Design review of a nanobody against cold shock-like protein CspD

A lone arginine sits in a loop of CspD, from Gammaproteobacteria, at a site that also takes in aromatic side chains on the strands and an acidic loop. The binder was a nanobody (VHH), numbered sequentially along its chain rather than by an antibody scheme. All structures and binding effects were computed, not measured.

Target sequence: MHSGSVKWFNNAKGYGFIVCEEFNEDLFIHYSAIKVEGYKTLKAGQAVTFQVEPGKRGLHAIDITPVTTSQSDSPQQEEKGEVAQQKQTA

Starting nanobody: QVQLVESGGGLVQAGGSLTLSCVASGRTSSIATMGWFRQAPGKEREFVAAIIFELDHINYADSVKGRFTISRDDAKNTVYLQMNSLKPEETAVYYCAAKSGWGTYDRAEAYEYWGQGTQVTVSS

The two are predicted to dock like this:
């Protein structure tokens, strides 16, 4: 069981990364690995607990559980997670 | 086993534009992430931009957002950096880098392959 924080999460595409001091690399999140009913999104800075497995492109976080200290600690800031990306056509 | 070659550097006036290219060759199917870094004299190598191919994810350093654009041409194994509104402090050697993983795309020490660098000089 590891603890870390969400670096960013793209709600539209359902993936992102976790930063954890235990690892030399960011850990990949796929929305299907978020272990809560109905809570398939994460926000930058969200504290999480998780397990780690190796993946084709690096470490993956699985069994991802948000760490909730209170309801007020879940701000709606995810709309700003891709600052200055308006010039990019993906 | 992967070679990266940058081109497109040169001298440009402040406020001007340049497009850098990075051509990858060799075992390019193993490359998942490519990025641009730069190093000014006396400074550490600094993250500029990265693209994660399979996720179609692009990230920029805050200092270049809105002015620089990273893009790719998969058929040519080439990544581009379009630099607009250049400032004198952006004078540096610009490096293309590549790695097989997705994580830590904004840290130079995570990259496995590096080009030789191309000099960009922005005159005031």
């Amino acid at each position: 069981m590891h603890s870390g924080s969400v670096k960013w999460f793209n709600n539209a595409k359902g993936y992102g990364f976790i930063v954890c001091e235990e690892f030399n690399e960011d850990l990949f999140i796929h929305y299907s690995a978020i272990k809560v009913e109905g809570y398939k999104t994460l926000k930058a800075g969200q504290a999480v607990t998780f397990q780690v497995e190796p993946g084709k492109r690096g470490l993956h976080a699985i069994d991802i559980t948000p760490v909730t200290t209170s309801q007020s600690d879940s701000p709606q800031q995810e709309e700003k997670g891709e600052v200055a990306q308006q010039k990019q056509t993906a | 086993q992967v070679q990266l070659v940058e081109s497109g550097g040169g001298l440009v006036q402040a406020g001007g534009s340049l497009t850098l290219s990075c051509v990858a060759s060799g075992r390019t199917s193993s490359i998942a992430t490519m990025g641009w870094f730069r190093q000014a004299p006396g400074k550490e190598r600094e993250f500029v931009a990265a693209i994660i191919f399979e996720l179609d994810h692009i990230n920029y350093a805050d200092s270049v957002k809105g002015r620089f654009t990273i893009s790719r041409d998969d058929a040519k194994n080439t990544v581009y950096l379009q630099m607009n509104s250049l400032k004198p402090e952006e004078t540096a050697v610009y490096y293309c880098a590549a790695k097989s993983g997705w994580g830590t795309y904004d840290r130079a020490e995570a990259y496995e392959y590096w080009g030789q660098g191309t000099q960009v000089t922005v005159s005031s």

In the starting model, the binder's Ser30, Ala32, Glu54, Ser100 and Trp102 surrounded that arginine, target Arg57. CDR2 and CDR3 covered the target's Trp8, Tyr15, Phe17 and Phe28, while binder Thr104 hydrogen-bonded to target Asp26. Each round made substitutions in the reference, the best nanobody so far.

Round 1. In CDR2, p.Ile58Thr was predicted to be tolerated, and the starting design remained the reference. The isoleucine had only grazed target Gln85, and threonine made no lasting contact, so little seemed to depend on this position.

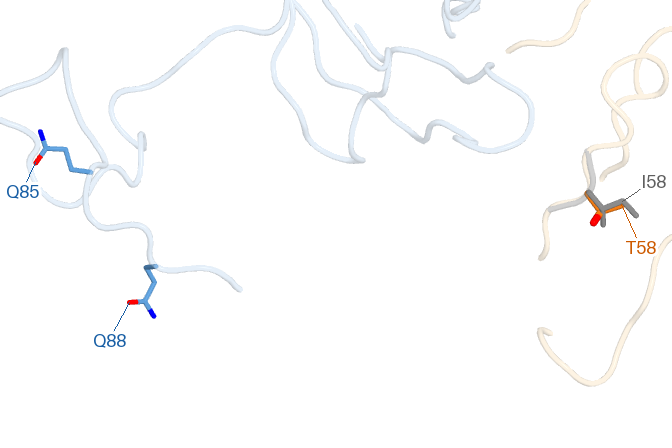
The p.Ile58Thr substitution, with the old side chain in gray, the new one in orange, and target Gln85 and Gln88 in blue. In every panel, a dashed line is a polar contact in that particular model; the description keeps to bonds found in a majority of the models.

Round 2. The CDR2 pair p.Ile52Leu/p.Leu55Phe ranked worse and was dropped. Binder Ile52 had rested on target Phe17, and binder Leu55 against target Tyr15, Phe17 and Phe28. The variant could not be placed reliably. Altered branching or added bulk may have spoiled the fit against these rings, but neither substitution was tested alone.

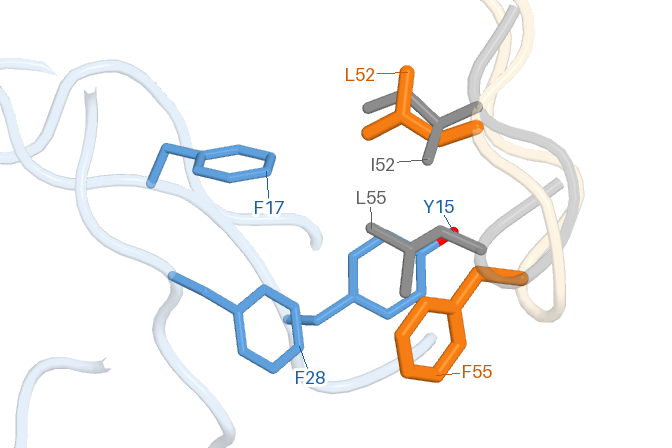
The p.Ile52Leu/p.Leu55Phe pair with target Tyr15, Phe17 and Phe28.

Round 3. Spanning CDR2 and CDR3, p.His57Met/p.Thr104Ser ranked better and became the reference. Histidine had touched only target Trp8, whereas the flexible, nonpolar methionine also reached Tyr15 and Phe17. Serine kept threonine's hydrogen bonds to target Asp26. The pose shifted, and binder Leu55 left target Phe17. Broader coverage of the rings or a smaller residue at the acidic loop could each have helped.

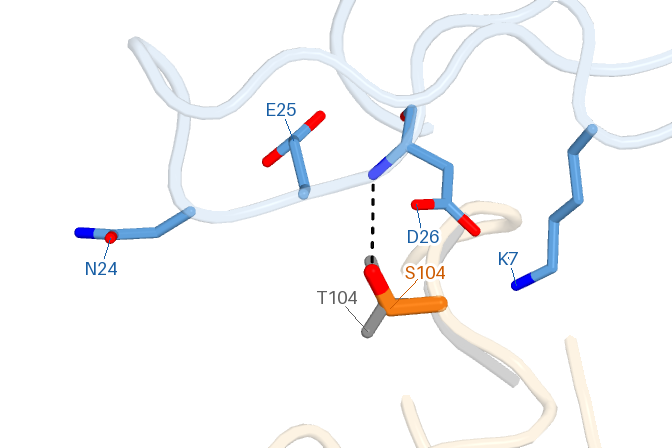
The p.Thr104Ser substitution with target Lys7, Asn24, Glu25 and Asp26.

Round 4. The CDR3 substitution p.Gly101Ser was predicted to be advantageous and was carried forward. Glycine had brushed target Arg57, and serine added only a faint touch on target Gly58. These contacts hardly explained the gain, though replacing glycine may have steadied the loop.

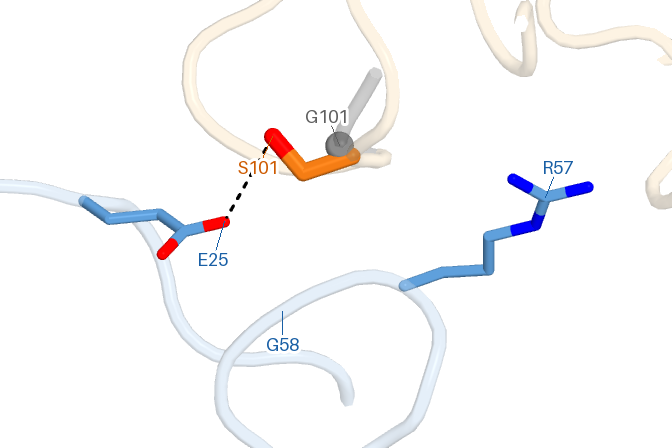
The p.Gly101Ser substitution with target Glu25, Arg57 and Gly58.

Round 5. With p.Glu54Asp in CDR2, the design ranked worse, and glutamate stayed. Both acids formed a salt bridge with target Arg57, but the pose moved with aspartate. Being one methylene shorter, it may have held the bridge at a cost to the fit elsewhere.

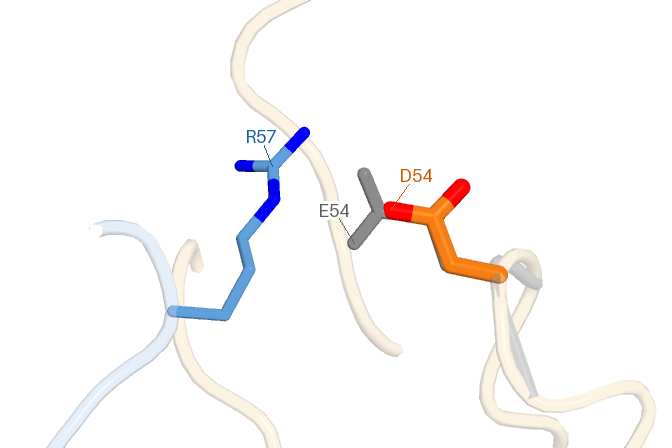
The p.Glu54Asp substitution with target Arg57, the old binder superimposed on the new pose.

Round 6. The combination p.Met57Tyr/p.Ser101Gly, in CDR2 and CDR3, was predicted to be damaging and was set aside. Methionine had lain against target Trp8 and Tyr15, while the stiffer tyrosine reached only Trp8 in a shifted pose. Glycine gave up the light touch on target Gly58 and reversed the favorable change of round 4, so tyrosine could not take sole blame.

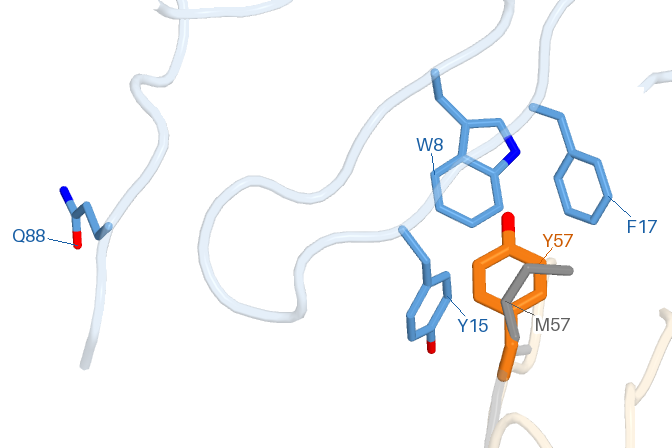
The p.Met57Tyr substitution with target Trp8, Tyr15 and Phe17.

Round 7. In CDR3, p.Ser100Gln left the ranking about level, and the reference stood. Both residues hydrogen-bonded to target Arg57 through their own backbone, which probably explains why the side chain mattered little.

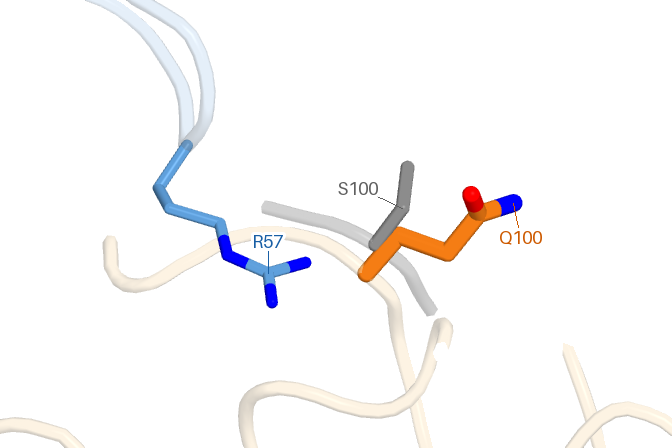
The p.Ser100Gln substitution with target Arg57.

Round 8. The CDR2 substitution p.Leu55Gly ranked far worse and was discarded. Leucine had nestled against target Tyr15 and Phe28, with a hydrogen bond from its backbone to Tyr15. The glycine variant had no dependable pose. Removing the hydrophobic side chain, and loosening the backbone with it, probably cost the binder an anchor.

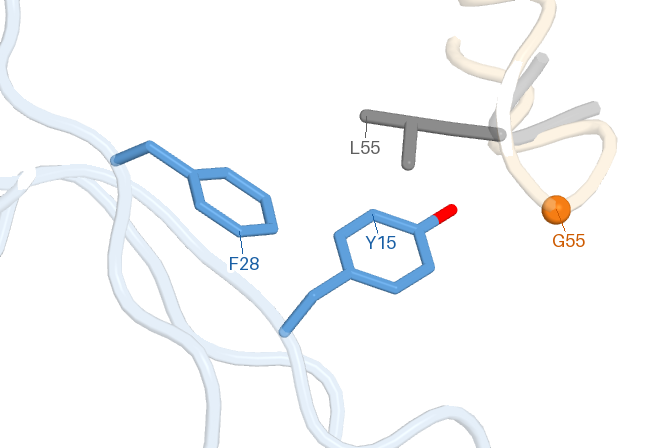
The p.Leu55Gly substitution with target Tyr15 and Phe28.

Round 9. In CDR3, p.Ser104Asn/p.Asp106Trp was predicted to be severely damaging and was not kept. Serine had hydrogen-bonded to target Asp26, and aspartate had formed a salt bridge with target Lys7 despite lying near Asp26's like charge. No reliable pose emerged. The lost charge pair, the extra bulk or both may have been responsible.

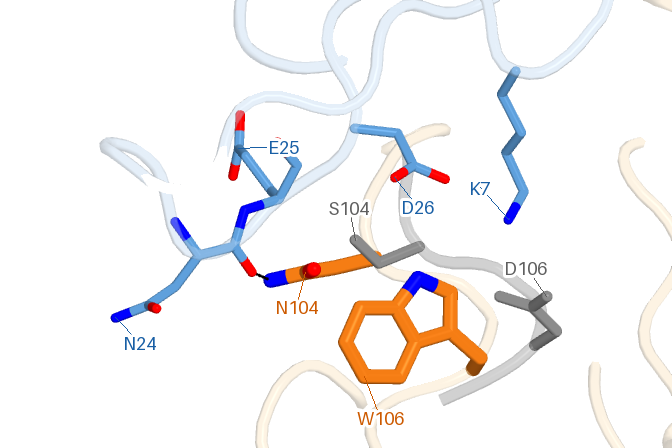
The p.Ser104Asn/p.Asp106Trp pair with target Lys7, Asn24, Glu25 and Asp26.

Round 10. The CDR3 pair p.Tyr105Phe/p.Arg107Glu ranked worse, leaving the reference unchanged. Phenylalanine still lay on target Phe17 but, lacking the hydroxyl, lost the hydrogen bond to target Trp8. Arginine had skimmed target Asn24 and Glu25, whereas glutamate put a negative charge near target Asp26. Either change could have hurt, even though the shifted pose brought binder Asn59 against target Trp8.

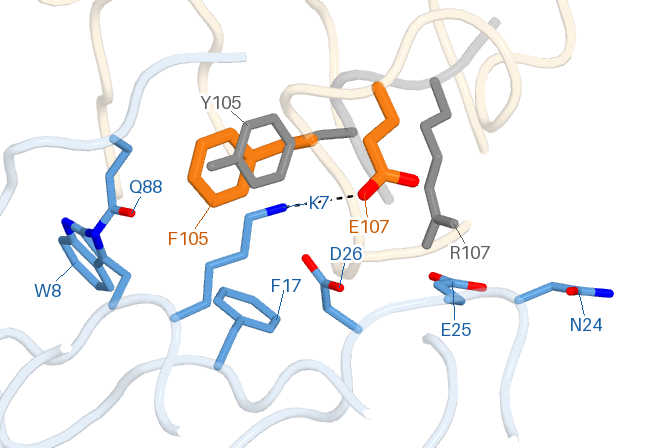
The p.Tyr105Phe/p.Arg107Glu pair with target Trp8, Phe17, Asn24, Glu25 and Asp26.

Round 11. Combining p.Glu54Asp/p.Ser104Lys, in CDR2 and CDR3, gave a design that ranked far worse and was dropped. The original residues had engaged target Arg57 and Asp26 respectively, and the variant's placement was uncertain. Aspartate alone had cost less in round 5, suggesting that the long lysine added harm despite a charge complementary to the acidic loop.

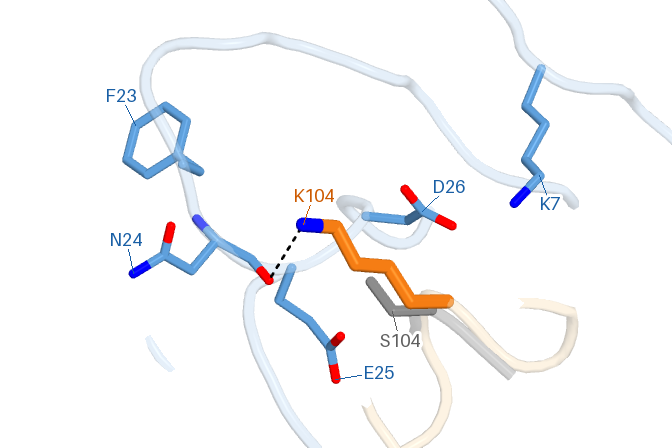
The p.Ser104Lys substitution with target Lys7 and Phe23 through Asp26.

Round 12. Also in CDR2 and CDR3, p.Ile58Gln/p.Ser104Arg was predicted to be damaging and was not adopted. Neither residue at binder position 58 held a stable contact. Arginine leaned on target Asn24 and Glu25 and kept the bond from its own backbone to target Asp26, but lost serine's bond to the Asp26 backbone. That made it the likelier cause.

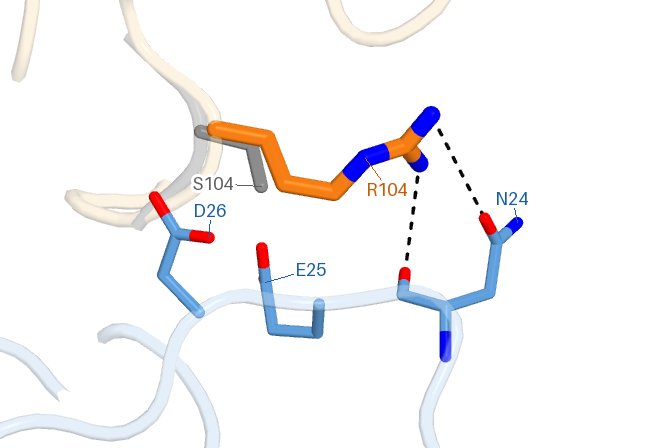
The p.Ser104Arg substitution with target Asn24, Glu25 and Asp26.

Round 13. The pair p.Met57Arg/p.Ser104Thr, in the same loops, ranked far worse and was rejected. Methionine had covered target Trp8 and Tyr15, and serine had bonded to target Asp26; the variant gave no trustworthy pose. Since threonine had made those bonds in the starting design, suspicion fell mainly on burying a charge against the rings, though arginine was not tested alone.

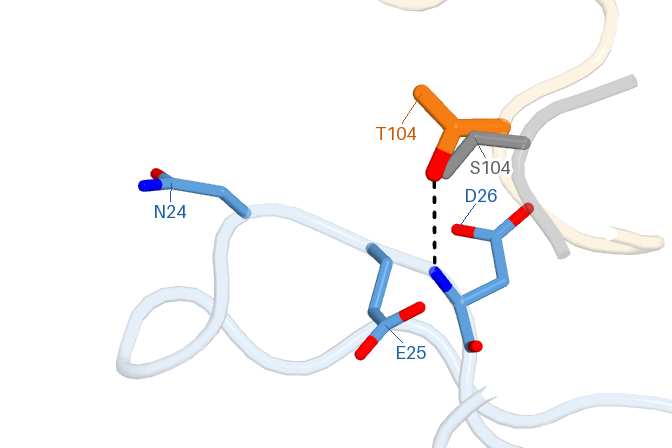
The p.Ser104Thr substitution with target Asn24, Glu25 and Asp26.

Round 14. In CDR3, p.Trp102Gln/p.Gly103Lys was predicted to be highly damaging, and the reference stood. Tryptophan had spanned target Phe17, Phe28 and Arg57, also bonding backbone to backbone with Arg57. Glycine had lightly touched target Phe17 and Asp26. The variant could not be positioned with confidence, perhaps because the large ring was gone or because lysine lacked room.

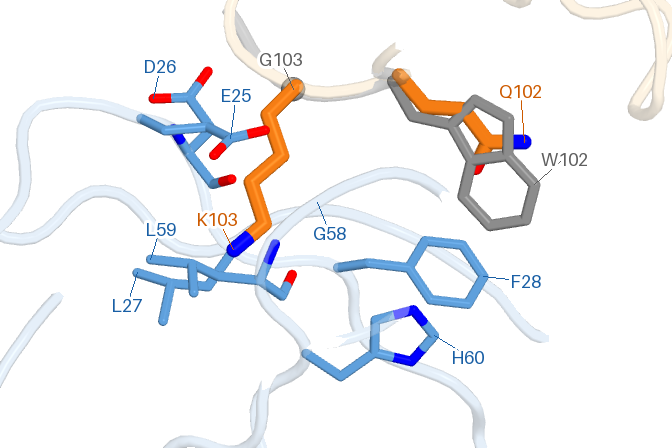
The p.Trp102Gln/p.Gly103Lys variant superimposed on the earlier pose, with target Glu25 through Phe28 and Gly58 through His60.

Round 15. Across CDR1 and CDR2, p.Ala32Asp/p.Asp56Thr ranked better and became the reference. Aspartate at position 32 kept alanine's packing against target Arg57 and added a salt bridge. Position 56 traded a bond from its backbone to target Lys13 for a glancing contact with target Tyr15. The pose shifted, settling binder Ser101 against target Arg57. The new charge pair was a plausible cause, but was not isolated.

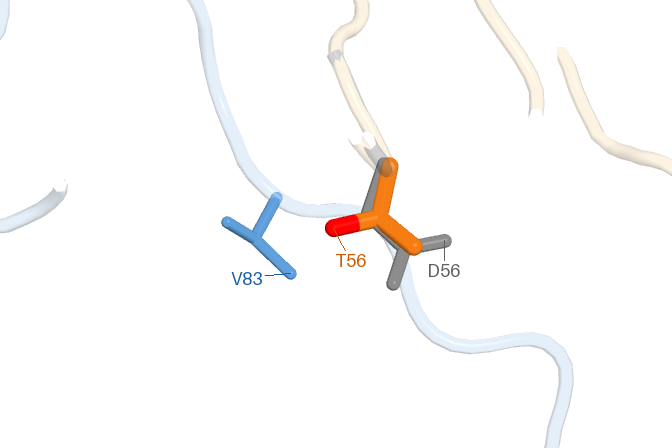
The p.Asp56Thr substitution with target Val83, the old binder superimposed on the new pose.

Round 16. On its own, p.Ser104Arg in CDR3 ranked far worse, so serine stayed. Arginine hydrogen-bonded to target Asn24, lay along Asn24 through Asp26, and bonded to Asp26 through its own backbone. However, serine's bond to the Asp26 backbone disappeared, the pose moved, and binder Ser101 lost its packing against target Arg57. Accommodating the long side chain apparently cost more than its contacts returned.

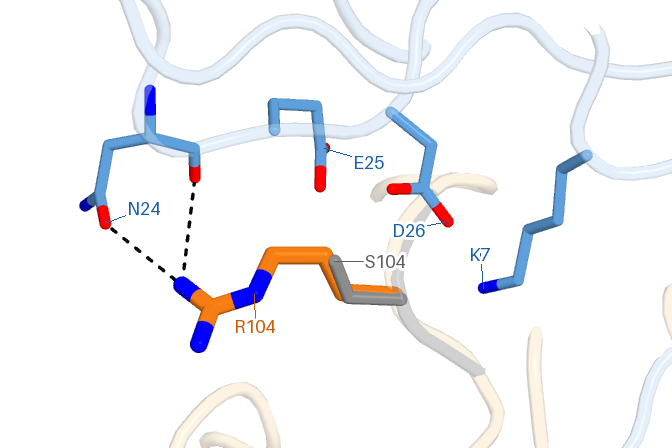
The p.Ser104Arg substitution with target Lys7 and Asn24 through Asp26, the old binder superimposed on the new pose.

Round 17. In CDR1 and CDR3, p.Ile31His/p.Ser101His was predicted to be advantageous and was carried forward. Position 31 only brushed target Arg57 before and after. At position 101, serine had rested on Arg57, while histidine also lay against target Glu25 and Gly58 and hydrogen-bonded to Glu25. A polar ring linking the two target loops was the likelier contributor, although the substitutions were not separated.

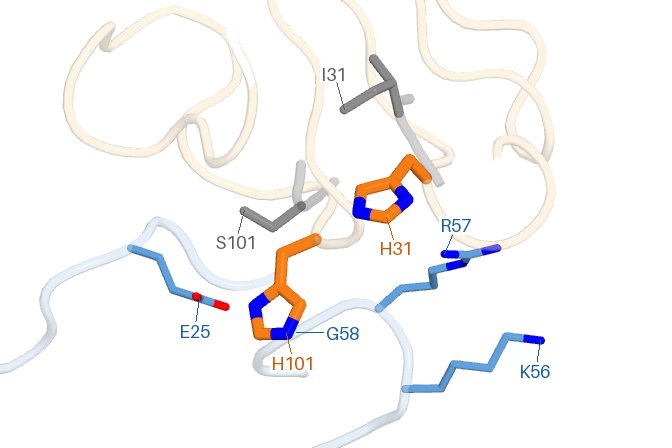
The p.Ile31His/p.Ser101His pair with target Glu25, Lys56, Arg57 and Gly58.

Round 18. The pair p.Ser30Arg/p.Ile58Val, in CDR1 and CDR2, was predicted to be tolerated and did not displace the reference. Position 30 kept the bond from its backbone to target Arg57. Where isoleucine had lacked a stable partner, valine met the target's C-terminal Ala90 in a shifted pose, without evident benefit.

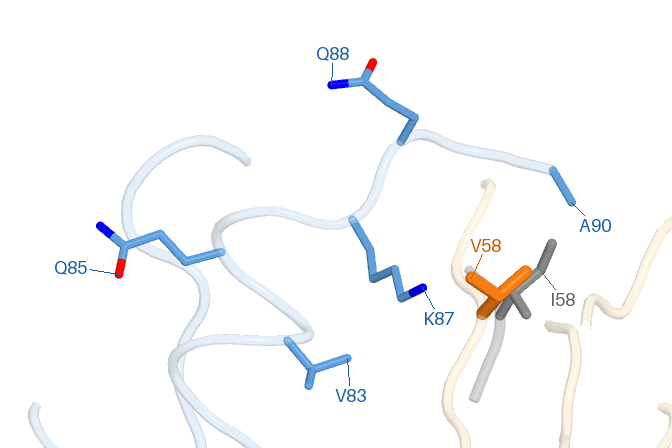
The p.Ile58Val substitution with target Val83, Gln85, Lys87, Gln88 and Ala90.

The best design was the reference from round 17, carrying p.Ile31His/p.Ala32Asp/p.Asp56Thr/p.His57Met/p.Gly101His/p.Thr104Ser. It ranked far better than the start, and its interface was predicted with confidence. In that model, the backbone at binder position 56 again bonded to target Lys13.

Final nanobody: QVQLVESGGGLVQAGGSLTLSCVASGRTSSHDTMGWFRQAPGKEREFVAAIIFELTMINYADSVKGRFTISRDDAKNTVYLQMNSLKPEETAVYYCAAKSHWGSYDRAEAYEYWGQGTQVTVSS

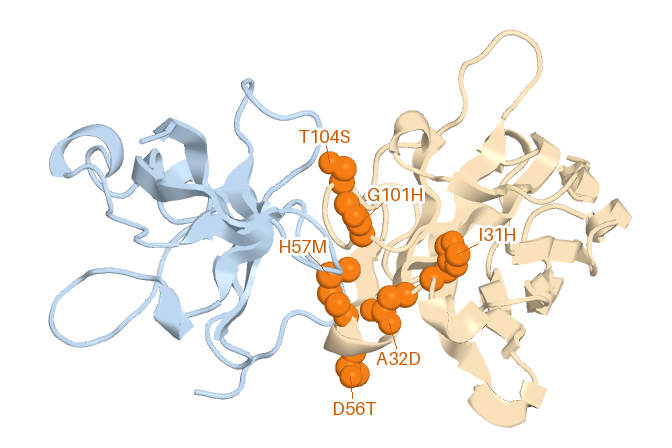
The final complex, with CspD in pale blue, the nanobody in pale orange, and side chains that differ from the start as orange spheres.

Around target Arg57, the predictions favored acidic partners: binder Glu54, with its full reach, and probably Asp32. Binder positions 30 and 100 bonded through their backbones and accepted the longer side chains tried, while position 58 appeared to contribute little. Over the target's aromatic strands, the predictions favored hydrophobic cover from binder Leu55, Met57 and Trp102, with Tyr105 adding a hydrogen bond. Of these, only Leu55 was tested alone.

At the target's acidic loop, the favored binder had a polar ring at position 101 and a small hydroxyl side chain at 104, with binder Asp106 paired to nearby target Lys7. The predictions argued against shortening binder Glu54, stripping the side chain from Leu55, or putting long basic residues at 104, however attractive their charge. On the weaker evidence of paired substitutions, they also disfavored a charge at binder position 57, loss of the ring at 102, bulk at 103 or 106, and an acid at 107.